# An antibody Fv against a Streptomyces phosphopantetheine binding protein

The target is a phosphopantetheine binding protein from an unclassified Streptomyces, possibly a single domain of it. All structures and binding outcomes here come from computation, not from experiment.

Target sequence: MSDTPLGQVLTAASEILMREVGPEDDFFSAGGDSVAAVELVTELEKMFHTEIDLELVLTQPDFAALATVLADVSASRDR

Starting design: VH: EVQLVESGGGLVQPGGSLRLSCAASGFTSSSNAQTWVRQAPGKGLEWVSVIQGSGSTYYADSVKGRFTISRHNSKNTLFLQMNSLRAEDTAVYYCARHISGRLKYVWGQGTTVTVSS VL: DIQMTQSPSSLSASVGDRVTITCRASQSVNEVLNWYQQKPGKAPKLLIFAAILLQTGAPSRFSGSGSGTDFTLTISSLQPEDFATYYCQQFNYNYPWTFGQGTKLEIK

Here is the predicted structure of the unmutated complex.
Amino acid sequence: MSDTPLGQVLTAASEILMREVGPEDDFFSAGGDSVAAVELVTELEKMFHTEIDLELVLTQPDFAALATVLADVSASRDR
Amino acid sequence: EVQLVESGGGLVQPGGSLRLSCAASGFTSSSNAQTWVRQAPGKGLEWVSVIQGSGSTYYADSVKGRFTISRHNSKNTLFLQMNSLRAEDTAVYYCARHISGRLKYVWGQGTTVTVSS
Amino acid sequence: DIQMTQSPSSLSASVGDRVTITCRASQSVNEVLNWYQQKPGKAPKLLIFAAILLQTGAPSRFSGSGSGTDFTLTISSLQPEDFATYYCQQFNYNYPWTFGQGTKLEIK
């Protein structure tokens, strides 16, 4: 259970995909599809309290990269 | 609803410069990717550049080193600085983006760039 | 770079016809492929996001399918307003992003 951006991403992705995923896993290779991506974004928007671009989520090579980008987006909005 | 309006197009000589602007009228999120796409007369669509919500920028090979995409944080304005223009850059330039982070995608009406002696 | 090849380049069809347009990627793009519609003198409009997700406000007669390298846009019953040029575009994280050459759909 983690409050870090990475911990939040992995928790949400594991729940949506119904399997444990790690930082180096790619969303599509881990069994994701476009419908699951919409579900993931919806959950991440709740966790990060901000609107998240689905395109941004789909253009990351793995969950670690996604978490980094979401941390940057969240920090920018807090300013 | 949200509208995108491009400006800054015109007639310019080869080797010249232009700066395109794309202004959003209404609320948009800074986390959305913002894109330039161009279309030469009678031709198909060509992706030019994107600035991601993260701030990362990417370019088509045909414009790398000559074009720079940027945005104004507080004004919902996207820019394309075009240097060392060539005849093959002649096109209508469109900006495009999502407006709510998902399935509401908006294009501007375009601004025309003509590079000619 | 990922090349996108559309088939056919042009197509004549009648109102009410079922129309299928295909797009092939030179390497896998998973489901990260969009379909756009463009009418003469107008800006393009997004129809399908990420292979299968119908854009808000797009008519339900449009549908997308495919994954990997082979993608299809289907119009179940062609309407007069559907005569346009259609483009696919991949947006894989390995830039640049690329469009197909387009498919012009004309009235028969």

Residues are numbered sequentially along each chain, rather than by an antibody numbering scheme.

In the starting model, the light chain covers a largely helical patch of the target. Light-chain N30 and V32 lie against target F28, while light-chain E31, A50, I52 and L53 surround target S34. Light-chain F49, F91, Y93 and W97 spread along the target stretch from L54 to P61.

The heavy chain meets a neighboring surface rich in acidic residues. Heavy-chain S31 and A33 form hydrogen bonds with target E51 and D53, and heavy-chain R102 makes a salt bridge with target E45. Each trial modifies the best design so far and is compared with it.

## Trial 1

The substitutions are heavy-chain G53S and light-chain N30Q and F91P. The glycine grazes target V73, the asparagine rests on target F28, and the phenylalanine covers target E55, L58 and T59.

Predicted binding is greatly reduced, and the starting design is kept. The variant cannot be placed reliably on the target. Proline removes a broad aromatic surface and constrains the CDR-L3 backbone, a plausible cause, though the other two changes may contribute.

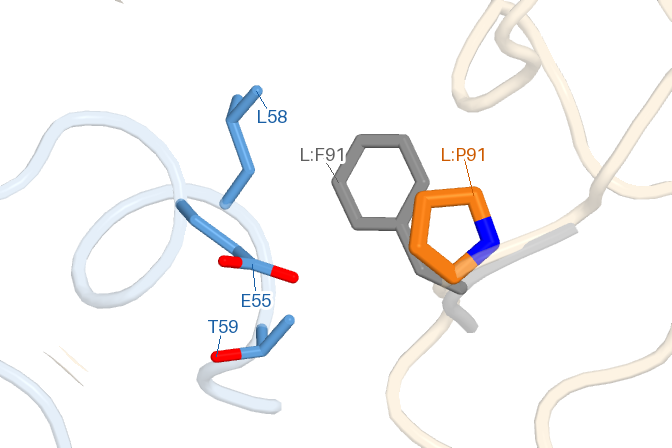
Light-chain F91P near target E55, L58 and T59, with the variant laid onto the earlier pose, the old side chain gray, the new one orange and target residues blue. The close-ups each come from a single predicted structure, whose polar contacts are dashed; the text follows the consensus of the predictions, so the two can differ.

## Trial 2

Light-chain L53H replaces a CDR-L2 leucine that sits against target S34.

This single change is computed to be highly unfavorable and is dropped. No dependable binding arrangement emerges. The target helix here also carries V35 and V38, so a flexible, nonpolar leucine may suit it better than a flat, polar imidazole.

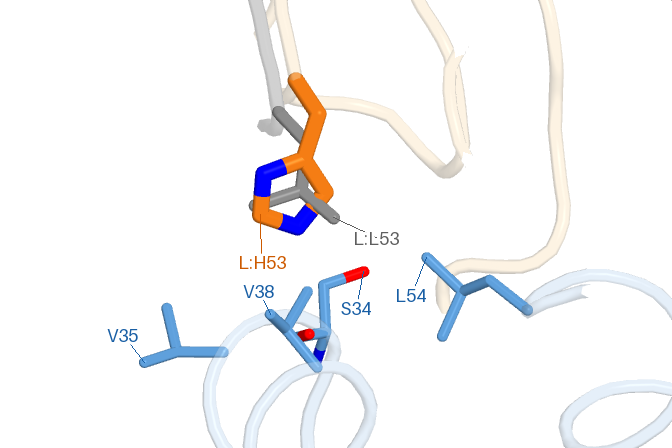
Light-chain L53H beside target S34, V35, V38 and L54.

## Trial 3

Heavy-chain S29K joins light-chain E31M and Y93W. The serine only brushes target E51. The glutamate lies against target D33 and hydrogen-bonds to target S34, and the tyrosine covers target T59, Q60 and P61.

Predicted affinity increases, and all three substitutions are carried forward. Light-chain M31 contacts target F28, D33 and S34, while light-chain W93 keeps the tyrosine's partners. Heavy-chain K29 finds no lasting contact, but heavy-chain N32 gains a hydrogen bond to target D53. Trading a carboxylate beside target D33 for a nonpolar chain may relieve repulsion and add packing, although the trial cannot apportion credit.

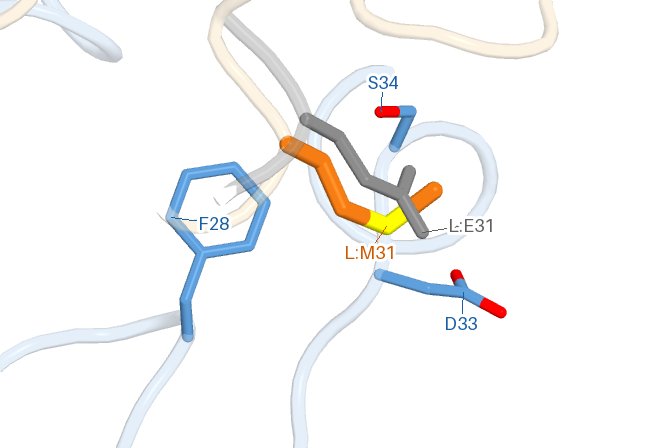
Light-chain E31M with target F28, D33 and S34.

## Trial 4

Light-chain A50L enlarges a CDR-L2 residue whose backbone hydrogen-bonds to target S34.

Predicted affinity decreases sharply, so alanine stays. The leucine preserves the hydrogen bond and packs against target S34, L54 and L58. However, light-chain V32 loses target L58, heavy-chain R102 loses target L54, and heavy-chain N32 loses its bond to target D53. The added bulk probably displaces neighbors in an already close fit.

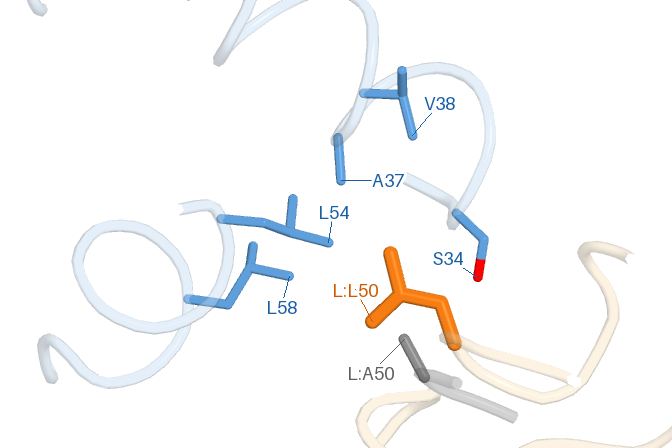
Light-chain A50L among target S34, A37, V38, L54 and L58.

## Trial 5

This trial combines heavy-chain R102E with light-chain M31H and V32G. The arginine pairs with target E45 and contacts target V41 and L54. The methionine touches target F28, D33 and S34, and the valine touches target F28 and L58.

The combination is computed to be strongly unfavorable and is discarded. The binder shifts, exchanging several heavy-chain contacts for others. Heavy-chain E102 merely skims target V38, light-chain H31 retains only target F28, and light-chain G32 scarcely reaches target T59. Charge reversal beside an acidic surface and lost nonpolar packing could both be responsible.

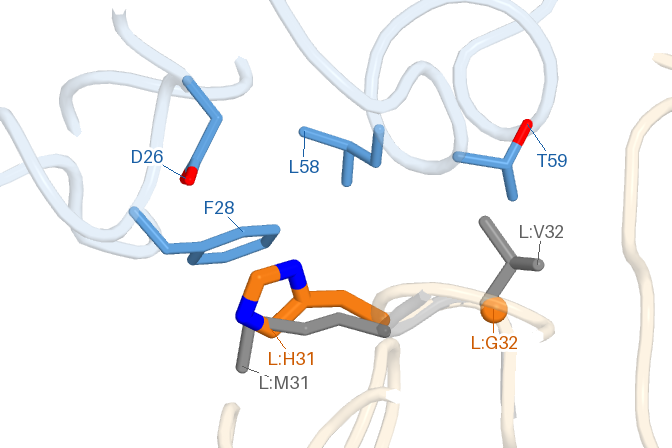
Light-chain M31H and V32G near target D26, F28, L58 and T59, with the old binder laid onto the new pose.

## Trial 6

Light-chain F49Q, A50W and F91N are made together. Both phenylalanines contact target E55 and L58, with the framework residue F49 also reaching target L54 and F91 reaching target T59. The alanine bonds to target S34 through its backbone.

Predicted binding is severely reduced, and none of the three is retained. The model gives no trustworthy placement. Two aromatic faces become polar amides, and tryptophan enters a position where leucine already seemed too large. Either change in chemistry might disrupt the fit.

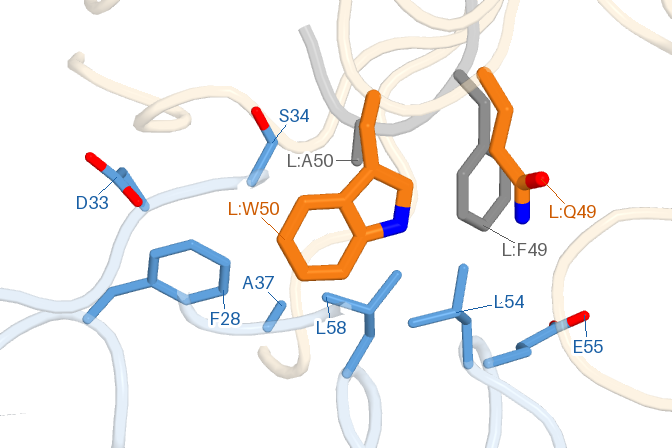
Light-chain A50W and F49Q with target F28, S34, L54, E55 and L58.

## Trial 7

Heavy-chain A33S adds a hydroxyl to a CDR-H1 residue whose backbone hydrogen-bonds to target D53.

Predicted binding is improved, and this variant becomes the best design so far. The serine keeps the backbone bond and adds hydrogen bonds to target D53 and E55, while heavy-chain N32 gives up its bond to target D53. A small donor apparently serves these carboxylates without demanding much extra room.

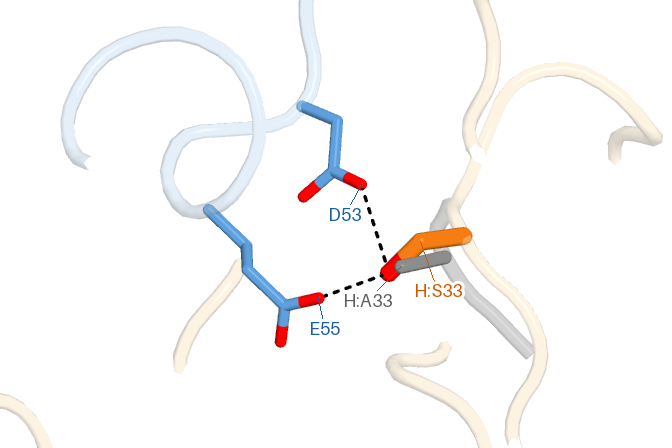
Heavy-chain A33S with target D53 and E55.

## Trial 8

Heavy-chain Y105R replaces a CDR-H3 tyrosine that has no persistent contact with the target.

The substitution is computed to be unfavorable and is not adopted here. Yet the arginine forms a salt bridge with target E55, and heavy-chain H98 gains a hydrogen bond to target D53. These contacts do not explain the result. Stripping water from charged groups has a cost, and the tyrosine may also support its own loop.

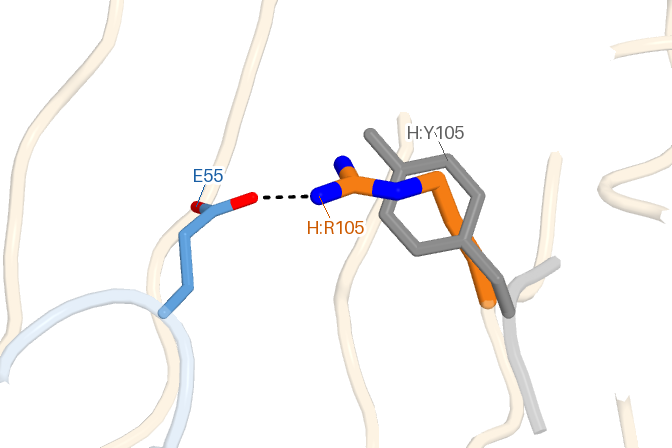
Heavy-chain Y105R with target E55.

## Trial 9

Heavy-chain K29G accompanies light-chain W93K and Y95F. In the best design so far, the lysine lies against target E51, the tryptophan spans target T59, Q60 and P61, and the tyrosine just reaches target T59.

Predicted affinity decreases, and the set is left behind. Light-chain K93 pairs with target D26 but loses target Q60, and neither of the other new residues holds a contact. Heavy-chain Q52 gains a hydrogen bond to target E55, while light-chain F49 and F91 lose target L58 and T59, respectively. The lost packing may outweigh the new polar interactions.

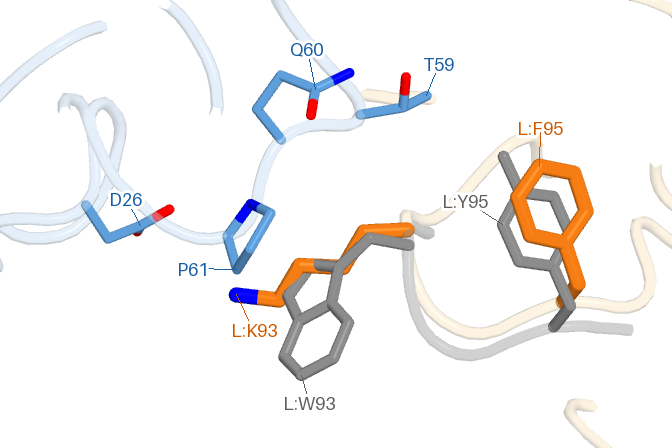
Light-chain W93K and Y95F near target D26, T59, Q60 and P61.

## Trial 10

The substitutions are heavy-chain K29N and light-chain V32M and I52P. The old residues contact, in that order, target E51, target F28 and L58, and target S34.

Predicted binding is reduced, so the best design so far stands. The asparagine hydrogen-bonds to target E51, the methionine and proline keep their predecessors' partners, and heavy-chain H98 comes to rest on target E55. The contacts offer no clear cause, although lost positive charge or a backbone strained by proline could matter.

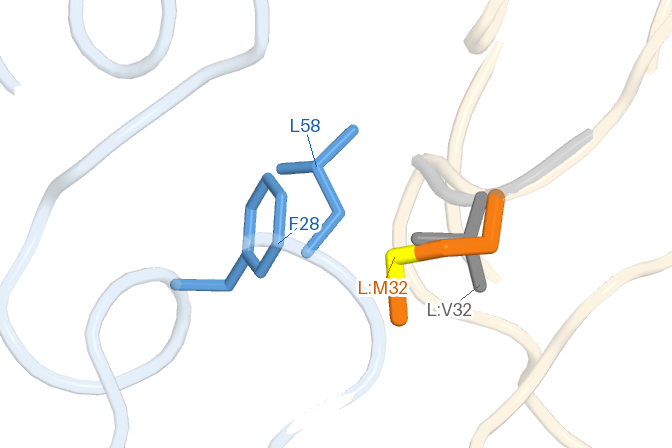
Light-chain V32M with target F28 and L58.

## Trial 11

Heavy-chain H98F, G101R and Y105R all fall in CDR-H3. The histidine lightly touches target D53 and E55, while the glycine and tyrosine make no sustained target contact.

Together they are computed to be favorable, and all three are carried forward. Heavy-chain F98 packs against target E55, with which heavy-chain R105 forms a salt bridge. Heavy-chain R101 lies along target E51 and takes over the salt bridge to target E45 from heavy-chain R102. Heavy-chain S100 now contacts target D53 and hydrogen-bonds to the backbone of target L54. Heavy-chain S54 gains target L56, though heavy-chain S33 loses its side-chain bond to target D53.

The loop appears to match the acidic surface better in both shape and charge. Since Y105R alone lowered predicted affinity, it either depends on its companions or is a cost that they outweigh.

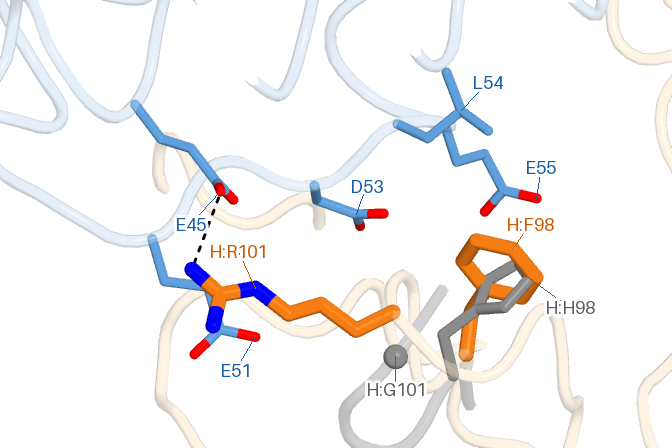
Heavy-chain H98F and G101R with target E45, E51, D53, L54 and E55.

## Trial 12

Heavy-chain S31R lengthens a CDR-H1 residue that now has only glancing contact with target E51 and D53.

Predicted binding is essentially unchanged, and serine is kept. The arginine brushes target D53 and S76 without forming a salt bridge. Positive charge seems to add little when it is merely near the acidic patch.

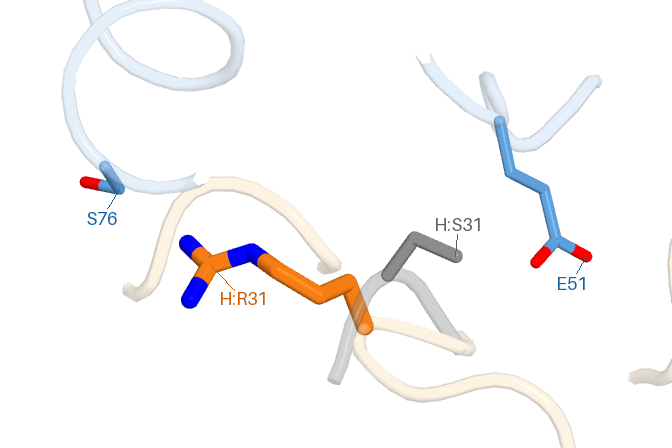
Heavy-chain S31R near target E51 and S76.

## Trial 13

Light-chain W93Y restores the starting residue where tryptophan covers target T59, Q60 and P61.

Predicted affinity stays about the same, and tryptophan remains. Tyrosine contacts target T59 and P61 but not Q60. Either ring appears adequate, which suggests that the gain in trial 3 owed more to the other substitutions, though the background has since changed.

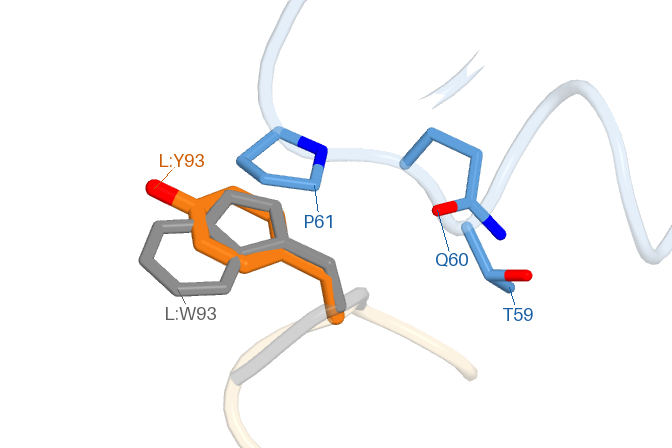
Light-chain W93Y with target T59, Q60 and P61.

## Trial 14

Heavy-chain S100V is combined with light-chain N30D and W93Y. The serine contacts target D53 and bonds to the target L54 backbone, the asparagine rests on target F28, and the tryptophan spans target T59 to P61.

Predicted binding is greatly reduced, and the variant is set aside. The valine touches target I52 and D53 but lacks the hydrogen bond. The aspartate still meets target F28 while bringing negative charge close to target D26. Heavy-chain S54, F98 and R101 each lose packing, although heavy-chain S33 regains its bond to target D53. W93Y behaves as it did alone, when it was neutral, so the lost hydroxyl and the charge repulsion are the likelier causes.

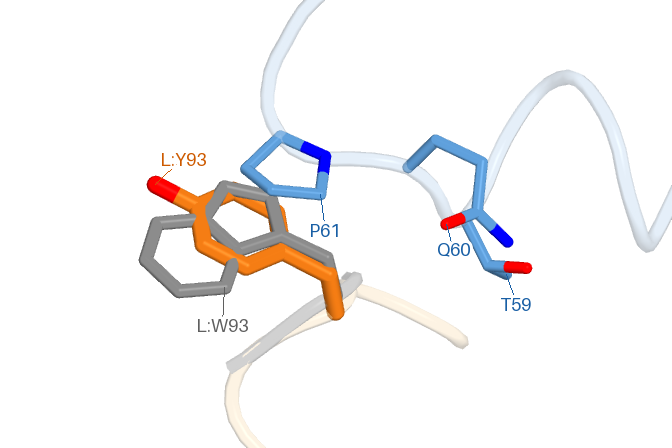
Light-chain W93Y beside target T59, Q60 and P61.

## Trial 15

Light-chain F49S, L53Y and F91Y alter the two rings that contact target E55 and L58, and the leucine beside target S34.

Predicted affinity decreases steeply, and the earlier residues stay. The variant has no reliable modelled position. Serine removes most of a packing surface, and tyrosine at light-chain position 53 may fit poorly, as histidine seemed to. The effect of the hydroxyl added at light-chain position 91 cannot be separated out.

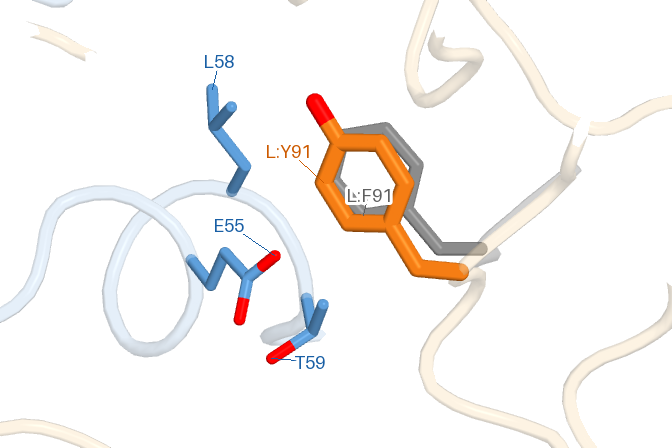
Light-chain F91Y with target E55, L58 and T59.

## Trial 16

Heavy-chain F98M exchanges the ring lying against target E55 for a flexible nonpolar chain.

The change is computed to be unfavorable, so phenylalanine is retained. Methionine only skims target D53. Heavy-chain S33 recovers its bond to target D53, but heavy-chain S54 loses target L56 and heavy-chain S100 loses its bond to the target L54 backbone. The rigid ring probably helps position its neighbors as well as making its own contact.

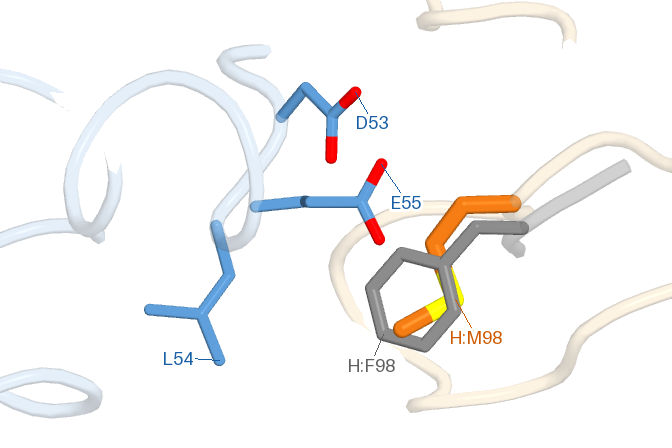
Heavy-chain F98M with target D53, L54 and E55.

## The resulting design

The best design overall is that of trial 11. It carries heavy-chain S29K, A33S, H98F, G101R and Y105R, with light-chain E31M and Y93W. Its predicted binding is greatly improved over the start, and its interface is modelled with confidence.

Final design: VH: EVQLVESGGGLVQPGGSLRLSCAASGFTKSSNSQTWVRQAPGKGLEWVSVIQGSGSTYYADSVKGRFTISRHNSKNTLFLQMNSLRAEDTAVYYCARFISRRLKRVWGQGTTVTVSS VL: DIQMTQSPSSLSASVGDRVTITCRASQSVNMVLNWYQQKPGKAPKLLIFAAILLQTGAPSRFSGSGSGTDFTLTISSLQPEDFATYYCQQFNWNYPWTFGQGTKLEIK

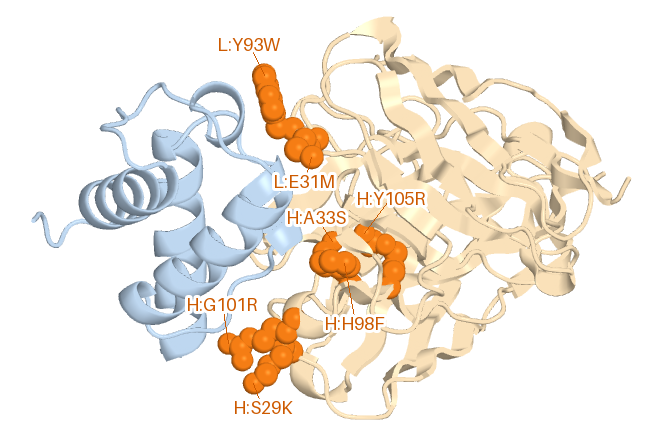
The whole final complex, with the target pale blue, the binder pale orange and side chains that differ from the start as orange spheres.

## What the target asks of a binder

Over target F28, S34 and L54 to P61, the predictions favor closely fitted, mostly nonpolar light-chain residues. These are methionine at 31, valine at 32, a small alanine at 50, leucine at 53, and tryptophan or tyrosine at 93. Phenylalanines at light-chain 49 and 91 appear central, although they were only ever replaced alongside other residues.

Against target E45, E51, D53 and E55, the predictions favor well-placed heavy-chain donors and positive charges. Serine at 33 and phenylalanine at 98 have support from single substitutions. Serine at 100 and arginines at 101 and 105 are supported only in combination.

The predictions argue against bulk at light-chain 50, polar rings at light-chain 53, and probably acidic side chains near target D26, D33 or E45. A new salt bridge does not by itself ensure higher predicted affinity, and the favored designs add polar contacts while preserving the packing around them.